The binder, a nanobody, covers a stretch of strands and adjoining loops on a TfoX N-terminal domain-containing protein from Alphaproteobacteria. This surface mixes aromatic and methionine side chains with charged ones, most of them positive.

Target sequence: MAIDEELSARVRDRLEGLEGLGEKKMFGGLCFLVNGHMVVAVSRRKSGEGSYLFRIGKENADAAKKLGRSEPMVHGGRKMSGFYYVDADDVSDAHFEEWISVAVENAFSLPPKA

Starting binder sequence: EVQLVESGGGLVQPGGSLTLSCAASGSISRIAFAAWYRQAPGKKRELVAEITSRGSTDYMDSVKGRFTISRDNAKNSVYLQMNSLRAEDTAVYYCAAMTITDDDEPYFHWGQGTLVTVSS

Predicted complex (target, then binder):
Amino acid sequence: MAIDEELSARVRDRLEGLEGLGEKKMFGGLCFLVNGHMVVAVSRRKSGEGSYLFRIGKENADAAKKLGRSEPMVHGGRKMSGFYYVDADDVSDAHFEEWISVAVENAFSLPPKA
Amino acid sequence: EVQLVESGGGLVQPGGSLTLSCAASGSISRIAFAAWYRQAPGKKRELVAEITSRGSTDYMDSVKGRFTISRDNAKNSVYLQMNSLRAEDTAVYYCAAMTITDDDEPYFHWGQGTLVTVSS
């Protein structure tokens, strides 16, 4: 139930230098934000499974289809638009970069959260 | 706008049981992730149990088999069933959640805490 420092460091290094970058600890993991908007949350279960939850925005569903190897976040049988789970231990470096780039673009496209 | 309201804390004897409840007010937001934390006097706050949007759960080692986190999406609520309570479970218990608005915007919340005292 501790934050996975390796996965978190990977994301932190990629996001380093972005204006408005923030972090928030949550639920045994770490959430990265830009201007108050979620970009990606990182967690690892005690069973060893690492997971990213990317927020790419509802307008970018086609990017998720193109990338594949993801599952849309669902709640009560409904999709939560623009949120995708990706297996952190199975994603290629190239796909990781594409996921995070889309998620960062989405966060910057939104007006800052007060 | 959204508030997490905890209830169910109290005084209980060792070996006893309590059910903690956490309800999200503000009706238009749904709980996506939730967790229970606890903080004993003079100690750091620690994650006790968590439940994801998929219903997957995880627990700290010392509570496995004794505590069960659950959720009721219709009531927008999260619960912690605590059985076989021990003196070392004495703490203020906090609910934490990520909620999602109808516009798919996530917000993070903490509850005010509810005190659980396990004493003979």
């Amino acid at each position: 139930m501790a934050i996975d420092e390796e996965l978190s460091a990977r994301v932190r290094d990629r996001l380093e230098g972005l204006e408005g970058l923030g972090e928030k600890k949550m639920f045994g993991g770490l959430c990265f934000l830009v201007n108050g908007h979620m970009v990606v949350a990182v967690s690892r279960r005690k069973s060893g499974e690492g997971s990213y939850l990317f927020r790419i925005g509802k307008e970018n569903a086609d990017a998720a289809k193109k990338l594949g190897r993801s599952e849309p976040m669902v709640h009560g049988g409904r999709k939560m638009s623009g949120f995708y789970y990706v297996d952190a231990d199975d994603v290629s470096d190239a796909h990781f970069e594409e996921w995070i780039s889309v998620a960062v673009e989405n966060a910057f496209s939104l007006p800052p959260k007060a | 706008e959204v508030q997490l309201v905890e209830s169910g804390g109290g005084l209980v004897q060792p070996g006893g049981s309590l059910t903690l409840s956490c309800a999200a007010s503000g009706s238009i937001s749904r709980i996506a992730f939730a967790a229970w934390y606890r903080q004993a006097p003079g100690k750091k706050r620690e994650l006790v149990a968590e439940i994801t949007s998929r219903g997957s759960t995880d627990y700290m080692d010392s509570v496995k088999g004794r505590f069960t986190i659950s959720r009721d999406n219709a009531k927008n609520s999260v619960y912690l069933q605590m059985n076989s309570l021990r003196a070392e479970d004495t703490a203020v218990y906090y609910c934490a959640a990520m909620t999602i608005t109808d516009d798919d915007e996530p917000y993070f919340h903490w509850g005010q805490g509810t005190l659980v005292t396990v004493s003979s």

Residues are numbered sequentially along each chain rather than by an antibody scheme. Every complex described here is a computed model, and every binding outcome is a prediction rather than a measurement.

With T52D introduced into CDR2 of the starting design, the predicted affinity for the target rises. The binder's Thr52 has no stable partner, whereas Asp52 forms a salt bridge with the target's Arg45. A side chain of similar size now offers a negative charge to a nearby positive one, which probably explains the gain. This variant becomes the running best.

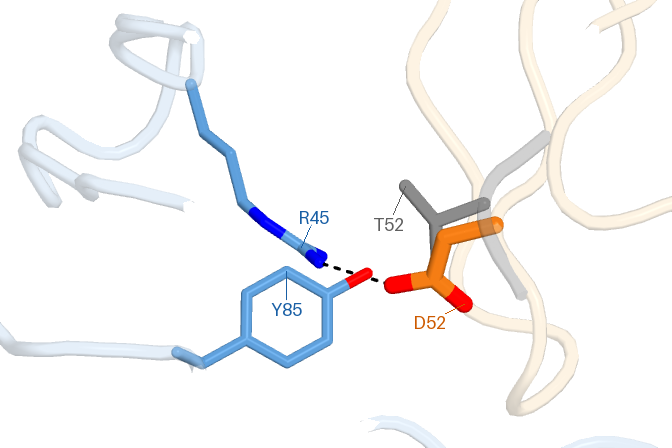
T52D beside the target's Arg45 and Tyr85, with the old side chain in gray, the new one in orange and target residues in blue. Here and below, any dashes link polar atoms that lie close in one sampled model; the text counts only contacts that most of the models share.

If we introduce S56A, also in CDR2, we see steady binding in the prediction. Ser56 hydrogen-bonds to the target's Arg45, while alanine, lacking the hydroxyl, only grazes it. The binder's Asp58 now rests against that arginine, and its Pro106 loses contact with the target's Met38. The hydrogen bond appears dispensable, but removing it brings no benefit, so serine stays.

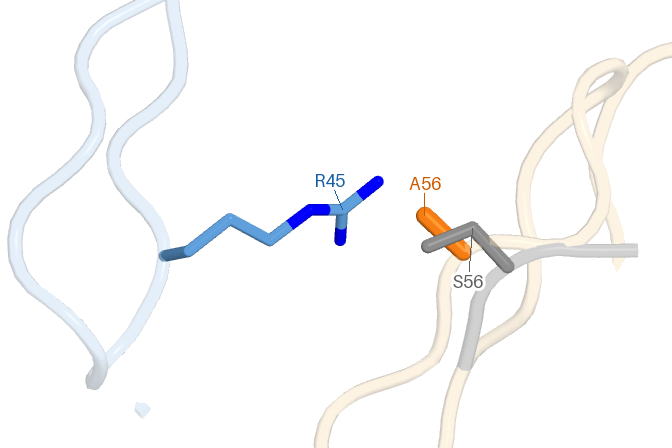
S56A beside the target's Arg45.

The variant pairing F33W in CDR1 with E105W in CDR3 seems, by prediction, to bind far less strongly than the running best. Phe33 ordinarily nestles among the target's Met26, Phe27, Leu53, Met73 and Tyr85, while Glu105 hydrogen-bonds to the target's His37 and forms salt bridges with Arg55 and Lys113. The mutant cannot be placed reliably, so its contacts are unknown. Crowding at 33 and lost charge at 105 are both plausible causes, and we cannot separate them. Neither mutation is kept.

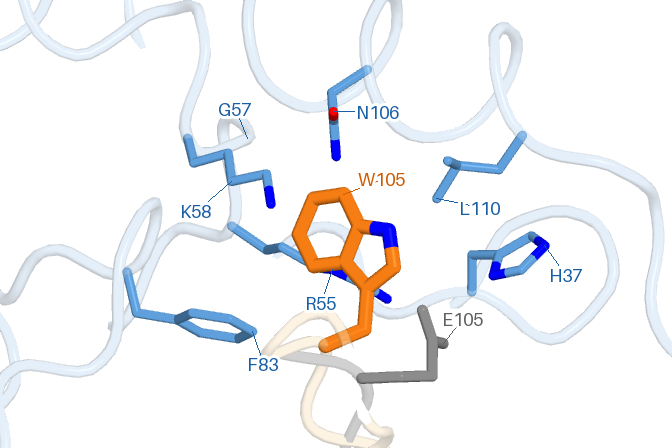
E105W with nearby target residues, including His37, Arg55, Lys58 and Phe83.

Y107E, in CDR3, makes the modelled binder hold the target no differently. Tyr107 lies against the target's Lys113, so a glutamate might seem a natural partner, yet Glu107 finds no lasting contact. The binder's Phe33 also slips away from the target's Met26. Placing opposite charges near each other does not guarantee a salt bridge, and tyrosine is retained.

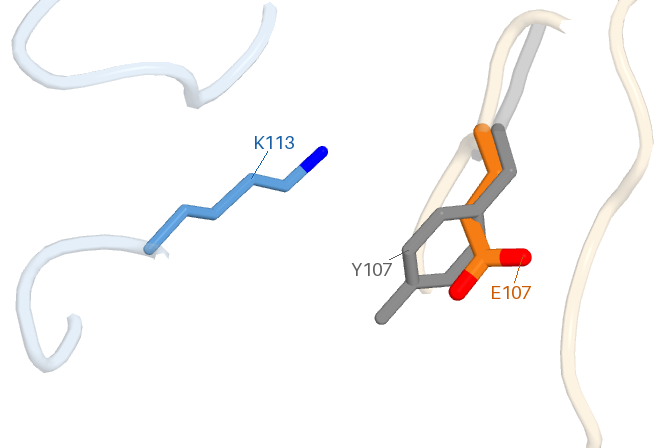
Y107E beside the target's Lys113.

P106A, next door in CDR3, is probably a neutral change for predicted binding. The proline ring touches the target's Met38 and Phe83, and alanine gives up both contacts while preserving the backbone hydrogen bond to the target's Lys113. The binder's Met98 gains contact with the target's Met26, which may compensate. The running best is unchanged.

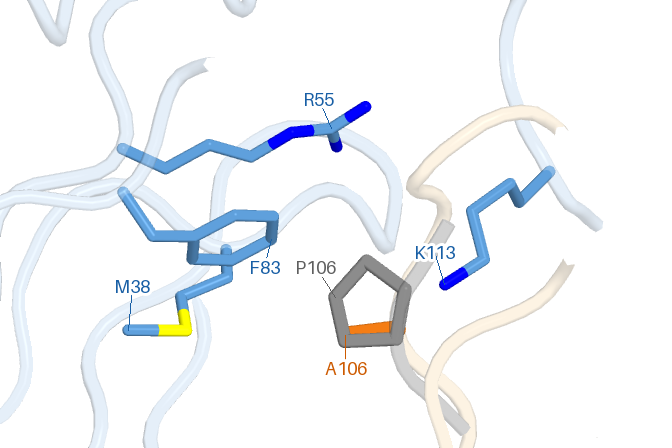
P106A among the target's Met38, Arg55, Phe83 and Lys113.

The I31L variant is expected to keep the affinity of the running best. This CDR1 residue hydrogen-bonds to the target's His75 through its backbone, and leucine does so just as isoleucine does. A main-chain contact can plausibly tolerate such a conservative swap. The binder's Glu50 loses touch with the target's Phe27 at no evident cost, and Ile31 stays.

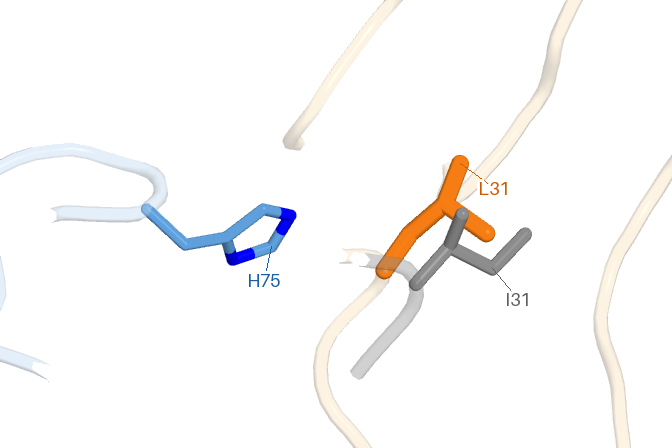
I31L beside the target's His75.

With E50D introduced in CDR2, the computed affinity rises. Glu50 sits against the target's Met1 and Phe27; Asp50 keeps both contacts and adds a salt bridge to the target's Arg45. That arginine also gains a backbone hydrogen bond with the binder's Ser56 and a salt bridge with its Asp58, although the binder's Leu47 leaves Phe27. Since the charge is unchanged, the shorter side chain probably lets these groups fit better around the arginine. E50D joins T52D in the running best.

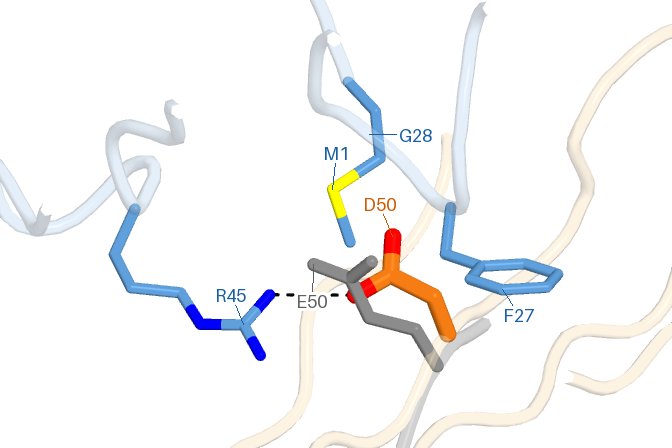
E50D among the target's Met1, Phe27, Gly28 and Arg45.

If we introduce R54F in CDR2, we see much looser predicted binding. Arg54 forms a salt bridge with the target's Glu71 and leans on its Tyr85. Phenylalanine still meets Tyr85 and reaches the target's Val74, but cannot pair with the acid. The Asp50 salt bridge and Ser56 backbone bond to the target's Arg45 disappear too. Hydrophobic contact seems a poor exchange for these polar links, and the mutation is dropped.

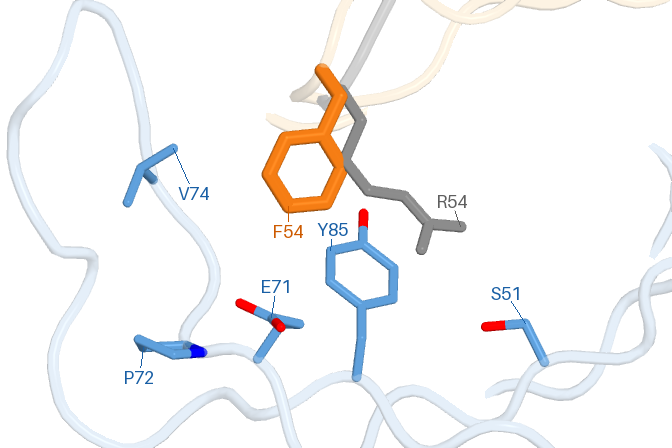
R54F with nearby target residues, including Glu71, Val74 and Tyr85.

In the model, the R54S variant seems to bind less strongly than the running best. The small serine holds neither Glu71 nor Tyr85 of the target, and the binder's Asp50, Ser56 and Asp58 each lose a link to the target's Arg45. Both a large and a small replacement now fall short, which suggests that something specific to arginine is being lost. Arg54 stays.

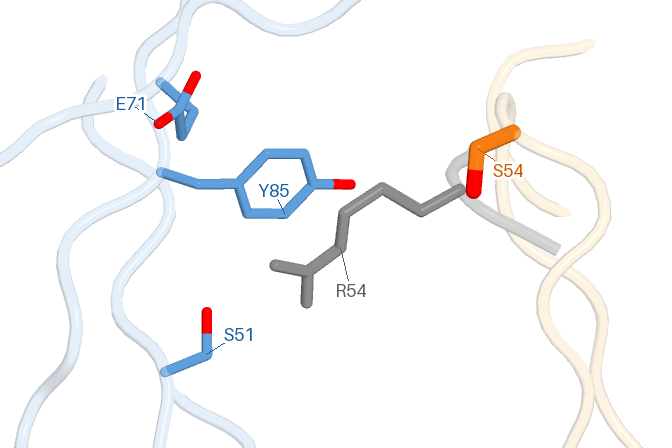
R54S near the target's Ser51, Glu71 and Tyr85.

A97I, at the base of CDR3, makes predicted binding far worse. Alanine and isoleucine alike only brush the target's Phe27, so the direct contacts do not explain the drop. Elsewhere, the binder's Ala32, Asp50 and Tyr59 lose contacts with the target's Met80, Met1 and Lys46, respectively. The branched side chain may disturb how the loops sit, and it is not carried forward.

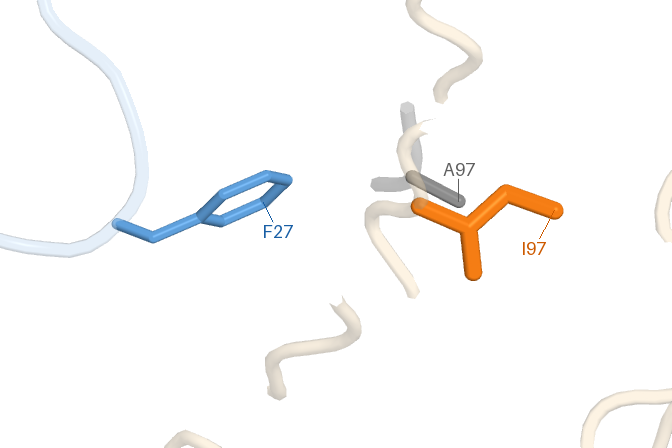
A97I beside the target's Phe27.

S56R is predicted to be a roughly neutral change. The hydrogen bonds from Ser56 to the target's Arg45 give way to an arginine that lies against Arg45, bringing two positive charges close, and forms a salt bridge with the target's Glu49. The new attraction may offset the repulsion and the lost bonds. The running best keeps serine.

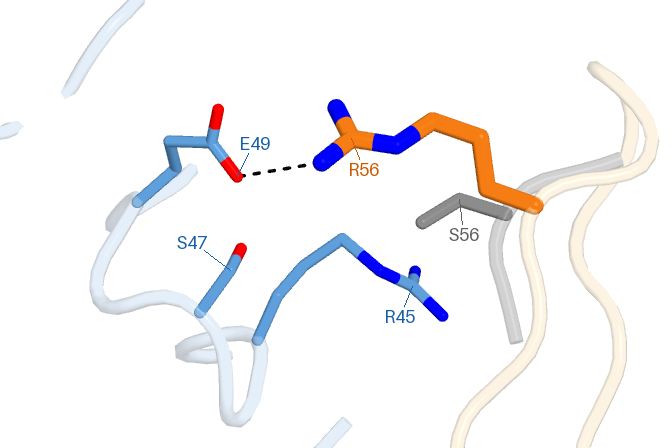
S56R near the target's Arg45, Ser47 and Glu49.

The A97L variant is expected to lose affinity for the target. Like alanine, leucine scarcely reaches the target's Phe27, while the binder's Phe33, Asp50 and Ser56 lose contacts with the target's Met26, Met1 and Arg45, respectively. The penalty is smaller than with isoleucine, but both results suggest that extra bulk here unsettles other parts of the interface. Ala97 stays.

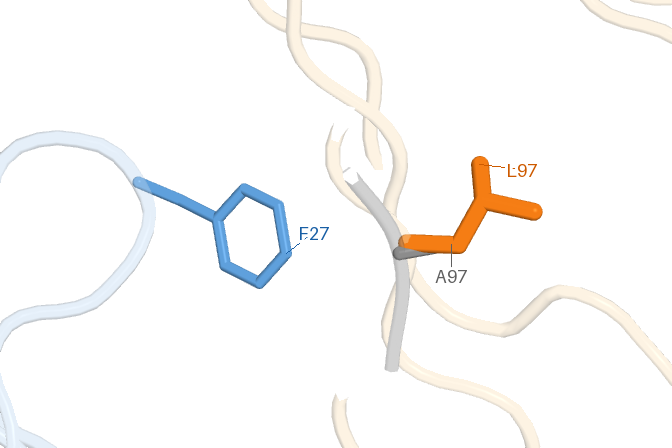
A97L beside the target's Phe27.

With R30S in CDR1 and Y59V in CDR2 introduced together, the predicted affinity rises. Arg30 touches the target's His75 and Met80 but sits near the like charge of its Arg78. Ser30 avoids that repulsion and both contacts and hydrogen-bonds to His75. Val59 preserves the backbone hydrogen bond that tyrosine makes to the target's Lys46.

Among other adjustments, the binder's Ser29 gains contact with His75 as its Ile31 loses the backbone bond there. Relief of repulsion is an attractive explanation, but neither mutation is tested alone, so the credit belongs to the pair. Both enter the running best.

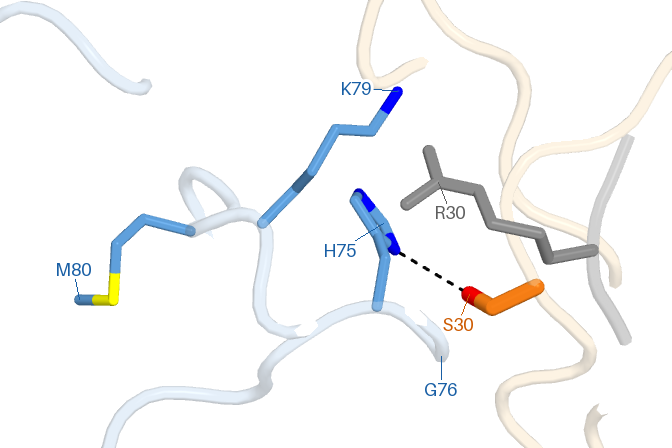
R30S among the target's His75, Gly76, Lys79 and Met80.

If we introduce R54N, we see looser binding in the prediction. Asparagine is polar, but short and uncharged: it loses the salt bridge to the target's Glu71 and only skims Val74 and Tyr85. The binder's Ser56 also loses a hydrogen bond to the target's Arg45. Polarity alone apparently cannot replace the reach and charge of arginine, which is retained.

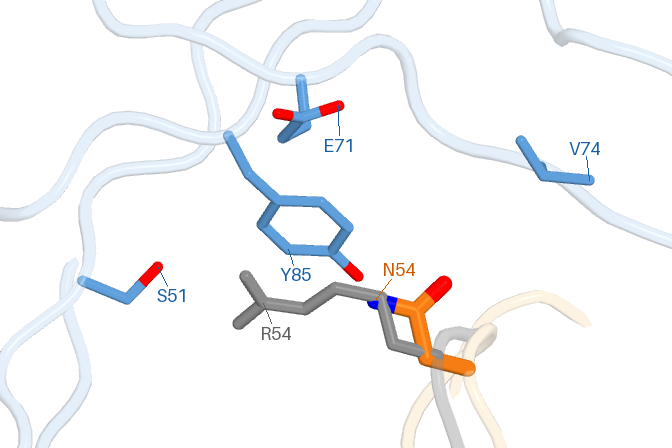
R54N near the target's Ser51, Glu71, Val74 and Tyr85.

Combining R54N with the CDR3 mutation F108S makes computed binding far worse. Phe108 lies against the target's Lys24, Met26 and Phe27, whereas Ser108 keeps Met26 and hydrogen-bonds to the backbone of Phe27. The binder shifts position, and Asn54 trades arginine's salt bridge for hydrogen bonds to the target's Glu71 and the backbone of Pro72 and Val74. The drop exceeds that of R54N alone, suggesting that the aromatic ring matters, at least in this background. Both mutations are discarded.

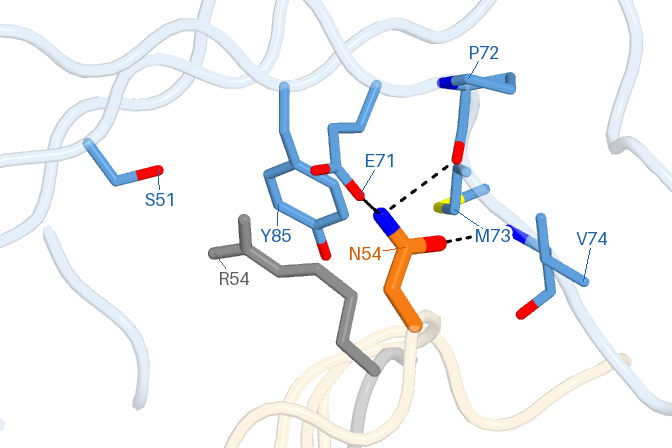
R54N in the double variant, with target residues including Glu71, Pro72, Val74 and Tyr85.

S56G is probably neutral for predicted binding. Glycine loses the side-chain hydrogen bond to the target's Arg45 but keeps the backbone one. Elsewhere, the binder's Arg54 and Asp102 gain hydrogen bonds to the target's Ser51 and Lys58, while its Glu105 loses one to His37. As with alanine and arginine, the side chain at 56 seems to matter little, and the running best stands.

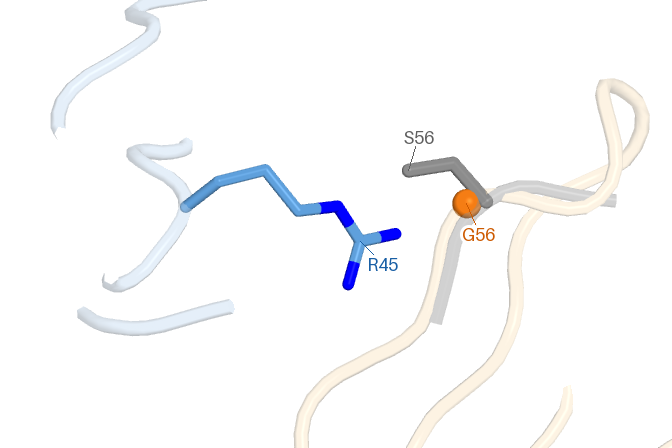
S56G beside the target's Arg45.

The best design overall carries R30S, E50D, T52D and Y59V. It is predicted to bind far better than the starting design, and its interface is modelled with confidence.

Final binder sequence: EVQLVESGGGLVQPGGSLTLSCAASGSISSIAFAAWYRQAPGKKRELVADIDSRGSTDVMDSVKGRFTISRDNAKNSVYLQMNSLRAEDTAVYYCAAMTITDDDEPYFHWGQGTLVTVSS

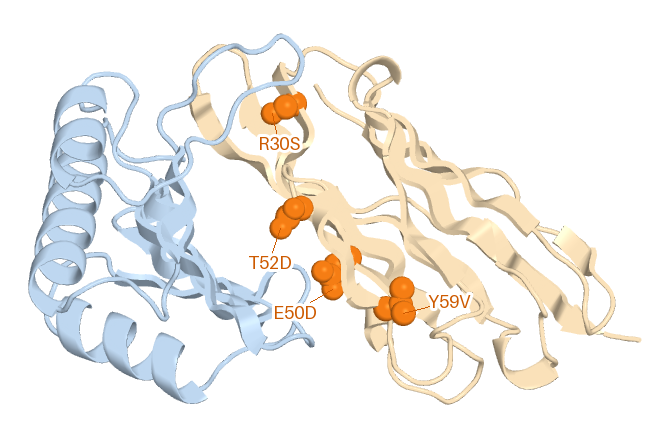
The whole final complex, with the target in pale blue, the binder in pale orange and the side chains that differ from the start as orange spheres.

Against this target, the predictions favor well-placed complementary charges in CDR2. Short acidic side chains at binder positions 50 and 52 join Asp58 around the target's Arg45, while arginine at 54 reaches the target's Glu71 and outperforms every replacement tried. Serine at 30, beside the target's His75, is favored together with valine at 59.

The favored designs also keep Phe33 and Phe108 against the hydrophobic patch around the target's Met26 and Phe27, and Glu105 paired with the target's Arg55 and Lys113, though the evidence for these three binder residues comes only from double mutations. Binder positions 31, 56, 106 and 107 tolerate the substitutions tried without benefiting from them. The predictions argue against enlarging Ala97, replacing Arg54 with an uncharged residue, or putting tryptophan at both 33 and 105.